# Mutations in a nanobody modelled against a DUF3630 family protein

The target was a bacterial DUF3630 family protein.

Target sequence: MSGLKNILFSDKPGKPLEVDICAVPGWDGFDKLIQFLKNEYSVEIINCIDGPDARRWTLKAEGQEFELRHEDPYGNSLVAPTSASESIVRKIALDLEKRLAHLR

Starting nanobody, numbered sequentially rather than by an antibody scheme: QVQLQESGGGLVQPGGSLRLSCAASGSISNILNVGWYRQTPGNQRELVATIVADVYIYYADSLKGRFTISRENAENTVYLQMNSLKPEDTAIYYCKYSLLIAIFEDTDYWGQGTQVTVSS

Structure prediction before any mutation:
Amino acid sequence: MSGLKNILFSDKPGKPLEVDICAVPGWDGFDKLIQFLKNEYSVEIINCIDGPDARRWTLKAEGQEFELRHEDPYGNSLVAPTSASESIVRKIALDLEKRLAHLR
Amino acid sequence: QVQLQESGGGLVQPGGSLRLSCAASGSISNILNVGWYRQTPGNQRELVATIVADVYIYYADSLKGRFTISRENAENTVYLQMNSLKPEDTAIYYCKYSLLIAIFEDTDYWGQGTQVTVSS
């Protein structure tokens, strides 16, 4: 968890859009994010890869695939692997920011 | 409130099998994970198996494929099928449900445990 920021966007040229969900850190936070996405966006879980210090789950919503990732020590992030999936990732990120702002 | 009741434990010979059940009563929704833990005297509870997001199943490495977790959604019951039992499997077995109770807030419910004893 960062001090003042809930969500950080990493939108660099030539790289996939990545959004760090700073306010929901950790291995257990990943599970909560999955349940949020299932509840609010009816995501379909396409693939799950968990290692000893990382997780990479492929999800589908609104016809687009995107990823929720966990990497120790960095935390949880949403990743849009293609430009087509950036719209759903940005939508989710802004929704999370709004909801997390209510918790502060 | 959620109440958990384990059953199916008992005394069994080495190489035998048992099927543990954990029935949940109350309003069950927003399950983060559900699973089984075990504890021997003087030691911490250790994970045996868990189901995450109703899709992903973890097993402790030490089980070597001898145990299978499954869940019956319509009956709010989780099972642990234990095969090829060994004396080192002797423990109190607990079920746990972790539920999401508000956005990003969770709570755990534990059963009271069922004894499994593997002895010749």

All structures and effects on binding described here were predicted by computation, and none was measured experimentally.

## V52I and L100W

Binder Val52, in CDR2, grazed target Asp31, Arg55 and Trp57, while binder Leu100, in CDR3, lay against target Lys32 and Gln35. With both enlarged, the design ranked far worse than the start. No reliable binding geometry emerged. The bulky indole may have crowded the target helix, but the mutations were not separated.

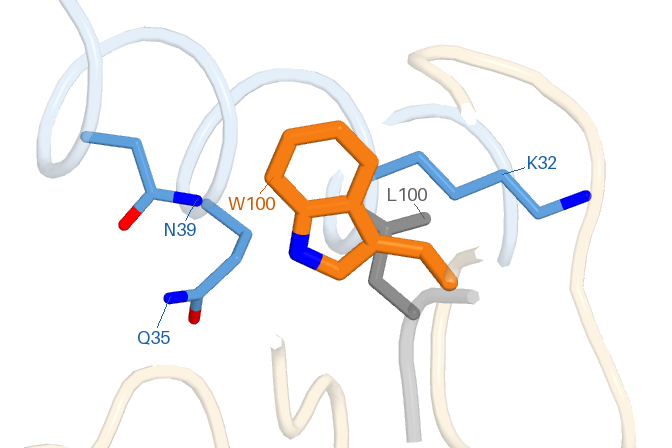
L100W near target Lys32, Gln35 and Asn39, with the old side chain gray, the new one orange and target residues blue. Throughout, dashed lines are the polar contacts of just the one model drawn; the text counts only contacts that most of the models share.

## N30K and D54E

In the binder, Asn30 of CDR1 hydrogen-bonded to target Asn39, and Asp54 of CDR2 brushed target Lys38. Predicted affinity decreased when both were replaced. The resulting complex was too uncertain to interpret, though lysine may have been a poor substitute for the short, hydrogen-bonding amide.

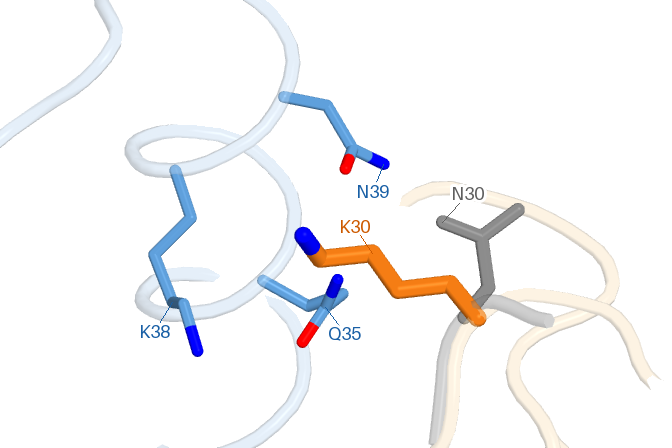
N30K overlaid on the earlier pose, with target Gln35, Lys38 and Asn39.

## I31Q and F104Y

Binder Ile31 only skimmed target Gln35, whereas Phe104 in CDR3 nestled among target Val24, Lys32, Leu33, Phe36, Leu96 and Leu100. Computed binding went down sharply with this pair. The nanobody could not be placed with confidence. One plausible cause was the cost of burying a tyrosine hydroxyl in a largely nonpolar pocket.

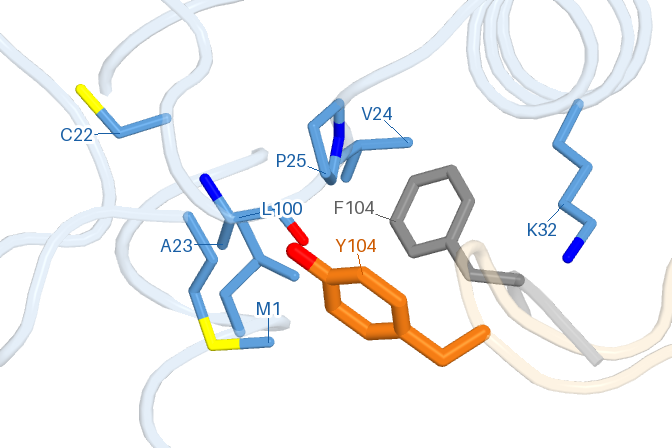
F104Y overlaid on the earlier pose, with target residues including Val24, Lys32 and Leu100.

## L32Q and F104M

This design altered binder Leu32, a CDR1 residue resting on target Lys32 and Gln35, together with the pocket-filling Phe104. Its predicted affinity was much lower, and it had no dependable pose. Methionine is hydrophobic but lacks a rigid, flat ring, and glutamine is more polar than leucine, so either mutation could have loosened the packing.

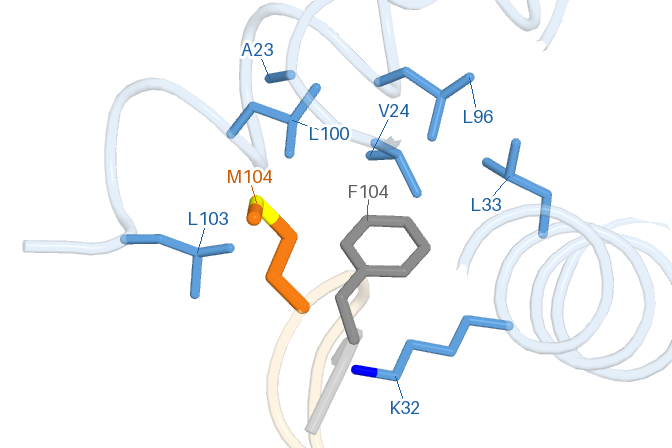
F104M among target residues including Val24, Leu33, Leu96 and Leu100.

## I31N and Y58E

Binder Ile31 had only its glancing contact with target Gln35, and Tyr58 in CDR2 had no consistent partner. Mutating them was predicted to be very harmful, leaving the starting nanobody as the best design so far. The new arrangement was uncertain, and the sparse original contacts did not explain the loss.

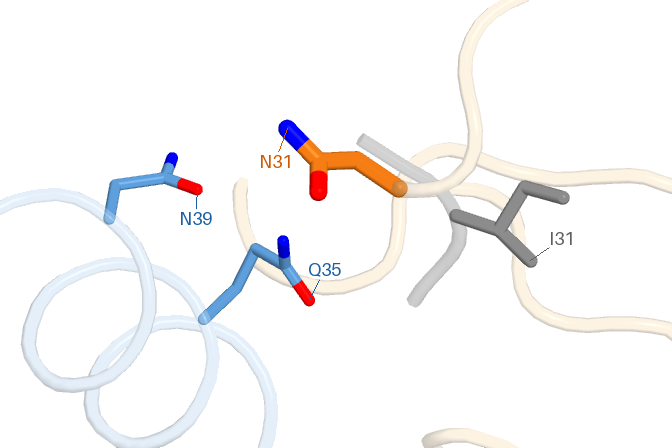
I31N overlaid on the earlier pose, with target Gln35 and Asn39.

## Y56L and I103F

Binder Tyr56, in CDR2, lay across the target's strand residues Cys48, Asp50 and Trp57. Binder Ile103, in CDR3, met the target's helical residues Phe36, Arg99 and Leu103. The double mutant ranked better and became the best design so far.

Leu56 still touched target Asp50 and Trp57, while Phe103 kept the isoleucine's partners and added target Leu96 and Leu100. Broader hydrophobic coverage was a possible reason, although a better fit of leucine on the strands could also have contributed.

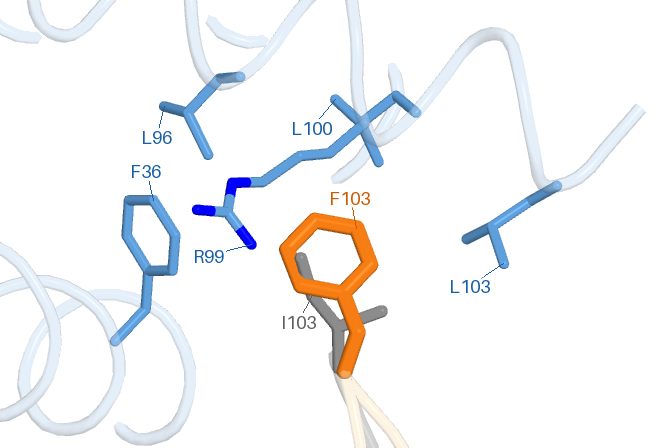
I103F beside target Phe36, Leu96, Arg99, Leu100 and Leu103.

## V52I and D106S

Binder Val52 sat at the fringe of target Asp31, Arg55 and Trp57, and Asp106 in CDR3 formed a salt bridge with target Lys32. Predicted affinity was essentially unchanged by the mutations, and neither was kept.

Ile52 settled against target Trp57, while Ser106 scarcely reached target Lys32. Either the salt bridge was worth little or the added packing offset its loss. The tolerance of V52I here cast suspicion on L100W in the first design.

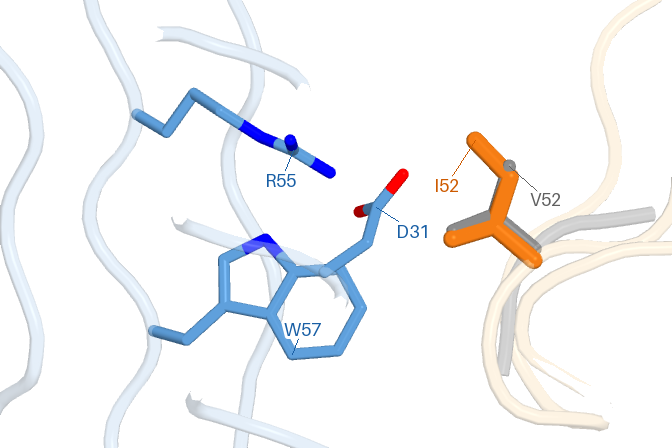
V52I with target Asp31, Arg55 and Trp57.

## Y58K

Binder Tyr58, which made no lasting contact with the target, was changed to lysine. Predicted affinity increased, and the mutation was carried forward.

Lys58 formed a salt bridge with target Asp50. Because this was a single mutation, the gain belonged to it, most likely through that charge pair. The nearby carboxylate also suggested, in hindsight, that the earlier glutamate at position 58 had been repelled.

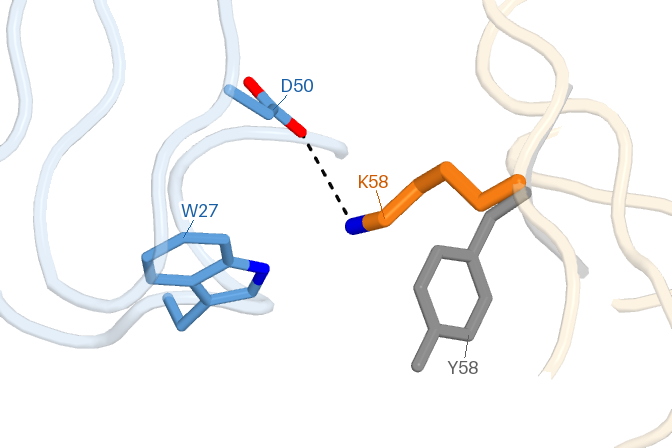
Y58K with target Trp27 and Asp50.

## L56N

In the best design so far, binder Leu56 covered target Cys48, Asp50 and Trp57. With asparagine in its place, the design ranked worse.

Asn56 still touched target Cys48 and Trp57 and gained a hydrogen bond to Asp50. Elsewhere, binder Val55 lost its packing against target Trp57, as did binder Leu32 against target Asp31. The hydrogen bond probably could not repay the lost nonpolar contact and the cost of stripping water from an amide.

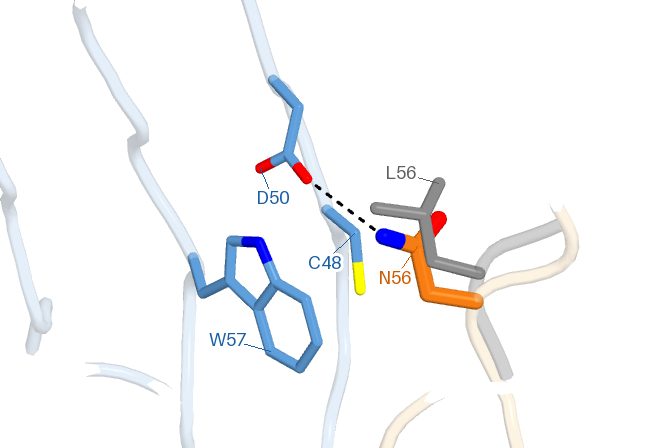
L56N with target Cys48, Asp50 and Trp57.

## V52W and F104E

Binder Val52 now leaned on target Trp57. Binder Phe104 contacted target Val24, Lys32, Leu33, Phe36 and Leu96, with a backbone hydrogen bond to that lysine. Replacing both sent computed binding far down, and no credible complex was found. A carboxylate would be costly to bury in the pocket, and tryptophan may not have fitted the space held by valine.

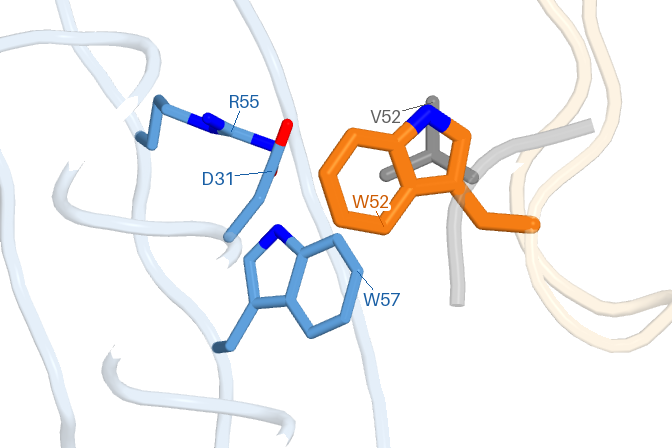
V52W overlaid on the earlier pose, with target Asp31, Arg55 and Trp57.

## N30F and L32N

Binder Asn30 hydrogen-bonded to target Gln35 and Asn39, and binder Leu32 lay along Asp31, Lys32 and Gln35 of the same target helix. The mutant ranked far worse, with its placement unresolved. The pair reversed the chemistry of these CDR1 positions, probably removing hydrogen bonds at one and nonpolar packing at the other.

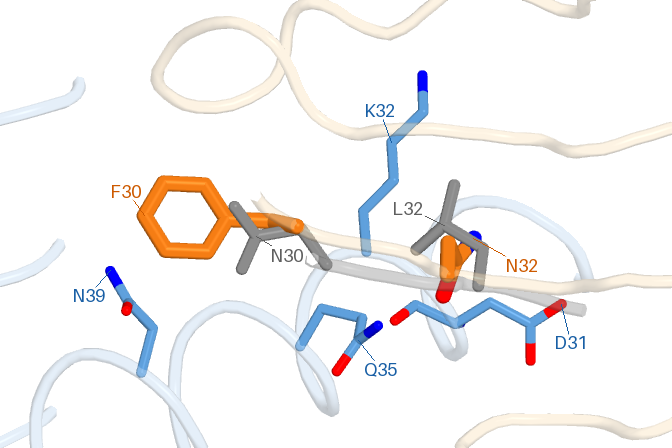
L32N and N30F with target Asp31, Lys32, Gln35 and Asn39.

## N30F and L56W

Aromatic rings replaced binder Asn30, the partner of target Gln35 and Asn39, and binder Leu56, which sat on target Cys48, Asp50 and Trp57. Predicted affinity was far lower, and no trustworthy contacts could be read. A second large loss involving N30F pointed toward the missing amide, though an oversized residue at position 56 remained possible.

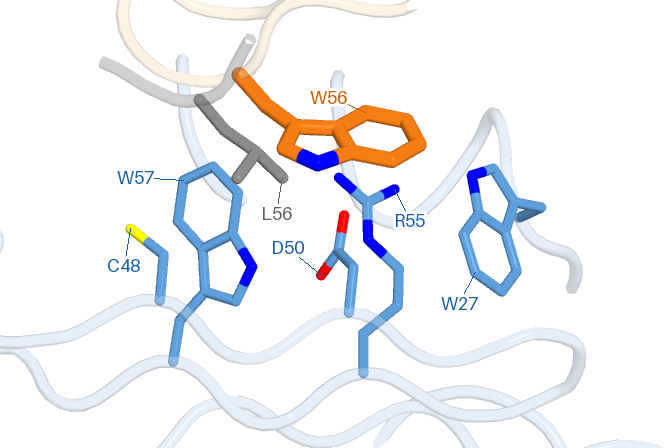
L56W with target Trp27, Cys48, Asp50, Arg55 and Trp57.

## L32Y and F103Y

Binder Leu32 touched target Asp31, Lys32 and Gln35, while binder Phe103 spanned target Phe36, Leu96, Arg99, Leu100 and Leu103. Tyrosine at both positions was predicted to be strongly harmful.

Tyr32 kept the leucine's partners, but Tyr103 left its patch for target His102. Binder Asn30 lost its hydrogen bond to target Gln35, and binder Val52 and Leu100 picked up target Asp31 and Phe36, respectively. The hydroxyl at 103 may have displaced that ring, or the extra bulk at 32 may have shifted the interface.

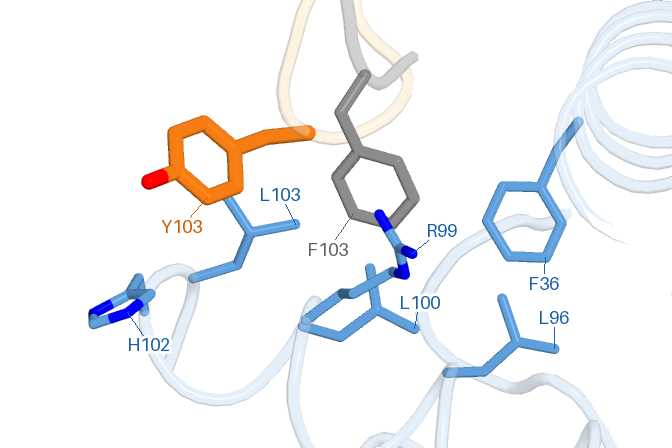
F103Y with target Phe36, Leu96, Arg99, Leu100, His102 and Leu103.

## N30L and N33L

Leucines replaced two CDR1 asparagines: Asn30, hydrogen-bonded to target Gln35 and Asn39, and Asn33, in marginal contact with target Asp31. Predicted affinity decreased greatly, and the nanobody found no well-defined position. Every replacement of Asn30 had accompanied a loss, consistent with useful hydrogen bonds, but always alongside another mutation.

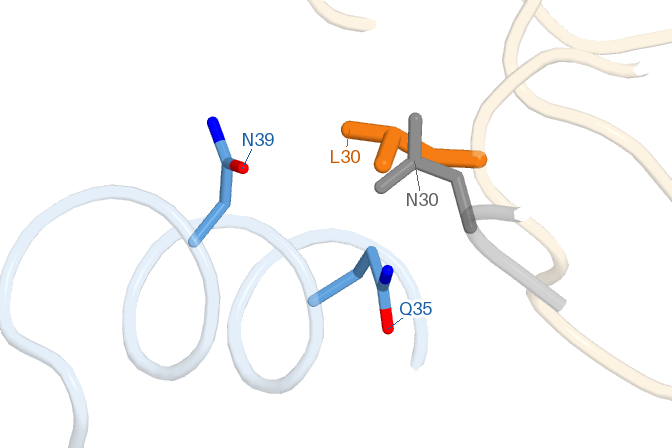
N30L with target Gln35 and Asn39.

## F103E and D106S

Binder Phe103 occupied the patch formed by target Phe36, Leu96, Arg99, Leu100 and Leu103, and binder Asp106 paired with target Lys32. Computed binding went up with the two mutations, and both entered the best design so far.

Glu103 gave up the ring's hydrophobic partners but lay against target Arg99 and formed a salt bridge with it. Ser106 only grazed target Lys32, and binder Phe104 lost its packing against target Lys32 and Leu33. The new charge pair plausibly outweighed these losses, suggesting that position 103 could exploit either the nonpolar patch or its arginine. D106S had previously been part of a neutral pair, but neither mutation was tested alone.

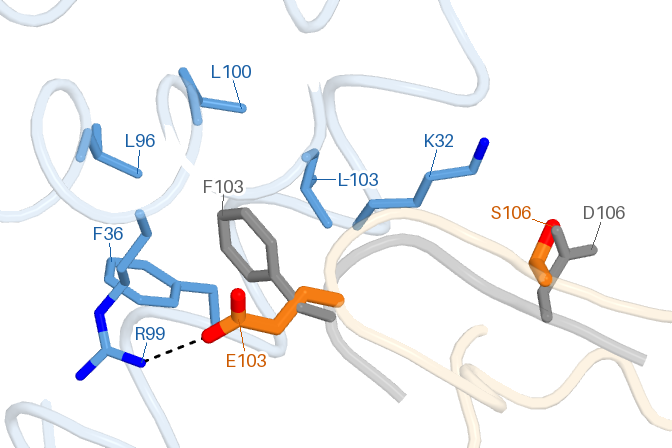
F103E and D106S with target Lys32, Phe36, Leu96, Arg99, Leu100 and Leu103.

## I31V and L32M

Binder Ile31 lightly touched target Gln35, and binder Leu32 rested on target Asp31, Lys32 and Gln35. The mutations were predicted to be harmless but brought no clear gain, and were not retained.

Val31 and Met32 kept the same partners, probably because both stayed nonpolar and similar in size. Elsewhere, binder Phe104 regained target Leu33, and binder Asn30 lost its hydrogen bond to target Gln35. Binder Lys58 pressed against target Asp50 but approached the like charge of target Arg55. These shifts may have cancelled out.

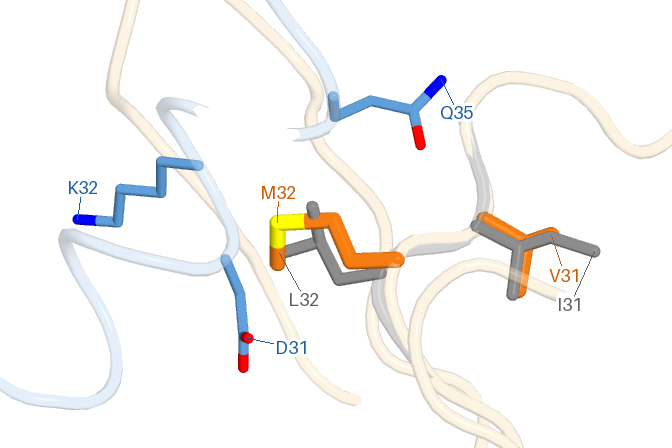
L32M and I31V with target Asp31, Lys32 and Gln35.

## K58R

Binder Lys58, salt-bridged to target Asp50, was exchanged for arginine. Predicted affinity was lower, so lysine stayed. Arg58 made only faint contact with target Trp27 and Asp50, and the bridge was gone. Positive charge alone was apparently insufficient, perhaps because the longer side chain and broad guanidinium group could not adopt the geometry that lysine had.

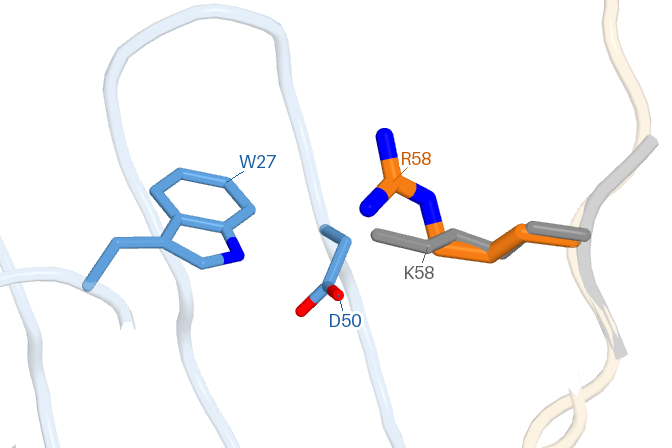
K58R with target Trp27 and Asp50.

## Y56L, Y58K, I103E and D106S together

The best design overall carried these four mutations. It ranked far better than the start, and its interface was predicted with confidence.

Final sequence: QVQLQESGGGLVQPGGSLRLSCAASGSISNILNVGWYRQTPGNQRELVATIVADVLIKYADSLKGRFTISRENAENTVYLQMNSLKPEDTAIYYCKYSLLIAEFESTDYWGQGTQVTVSS

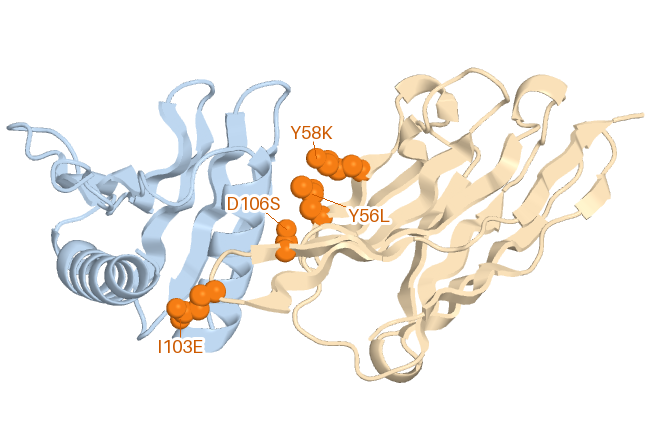
The final complex, with the target pale blue, the binder pale orange and side chains that differ from the start as orange spheres.

## What the predictions favored

In CDR3, the predictions favored phenylalanine at 104, seated among target Val24, Phe36, Leu96 and Leu100. Beside it, they favored a glutamate at 103 paired with target Arg99, in combination with serine at 106. A salt bridge to target Lys32 appeared dispensable.

Along the target helix bearing Gln35 and Asn39, the preferred binder had a hydrogen-bonding asparagine at 30 and medium-sized nonpolar residues at 32 and 100. On the target strands, the predictions favored aliphatic binder residues at 52, 53, 55 and 56 around target Trp57, and specifically lysine at 58 opposite target Asp50. Binder Ala53 also made a backbone hydrogen bond to target Lys38.

Single mutations argued against asparagine at binder position 56 and arginine at 58. Paired mutations, where blame was less certain, argued against replacing Asn30 or Phe104, making 31 or 32 polar, placing tyrosine at 103 or glutamate at 58, and introducing tryptophan at 52, 56 or 100.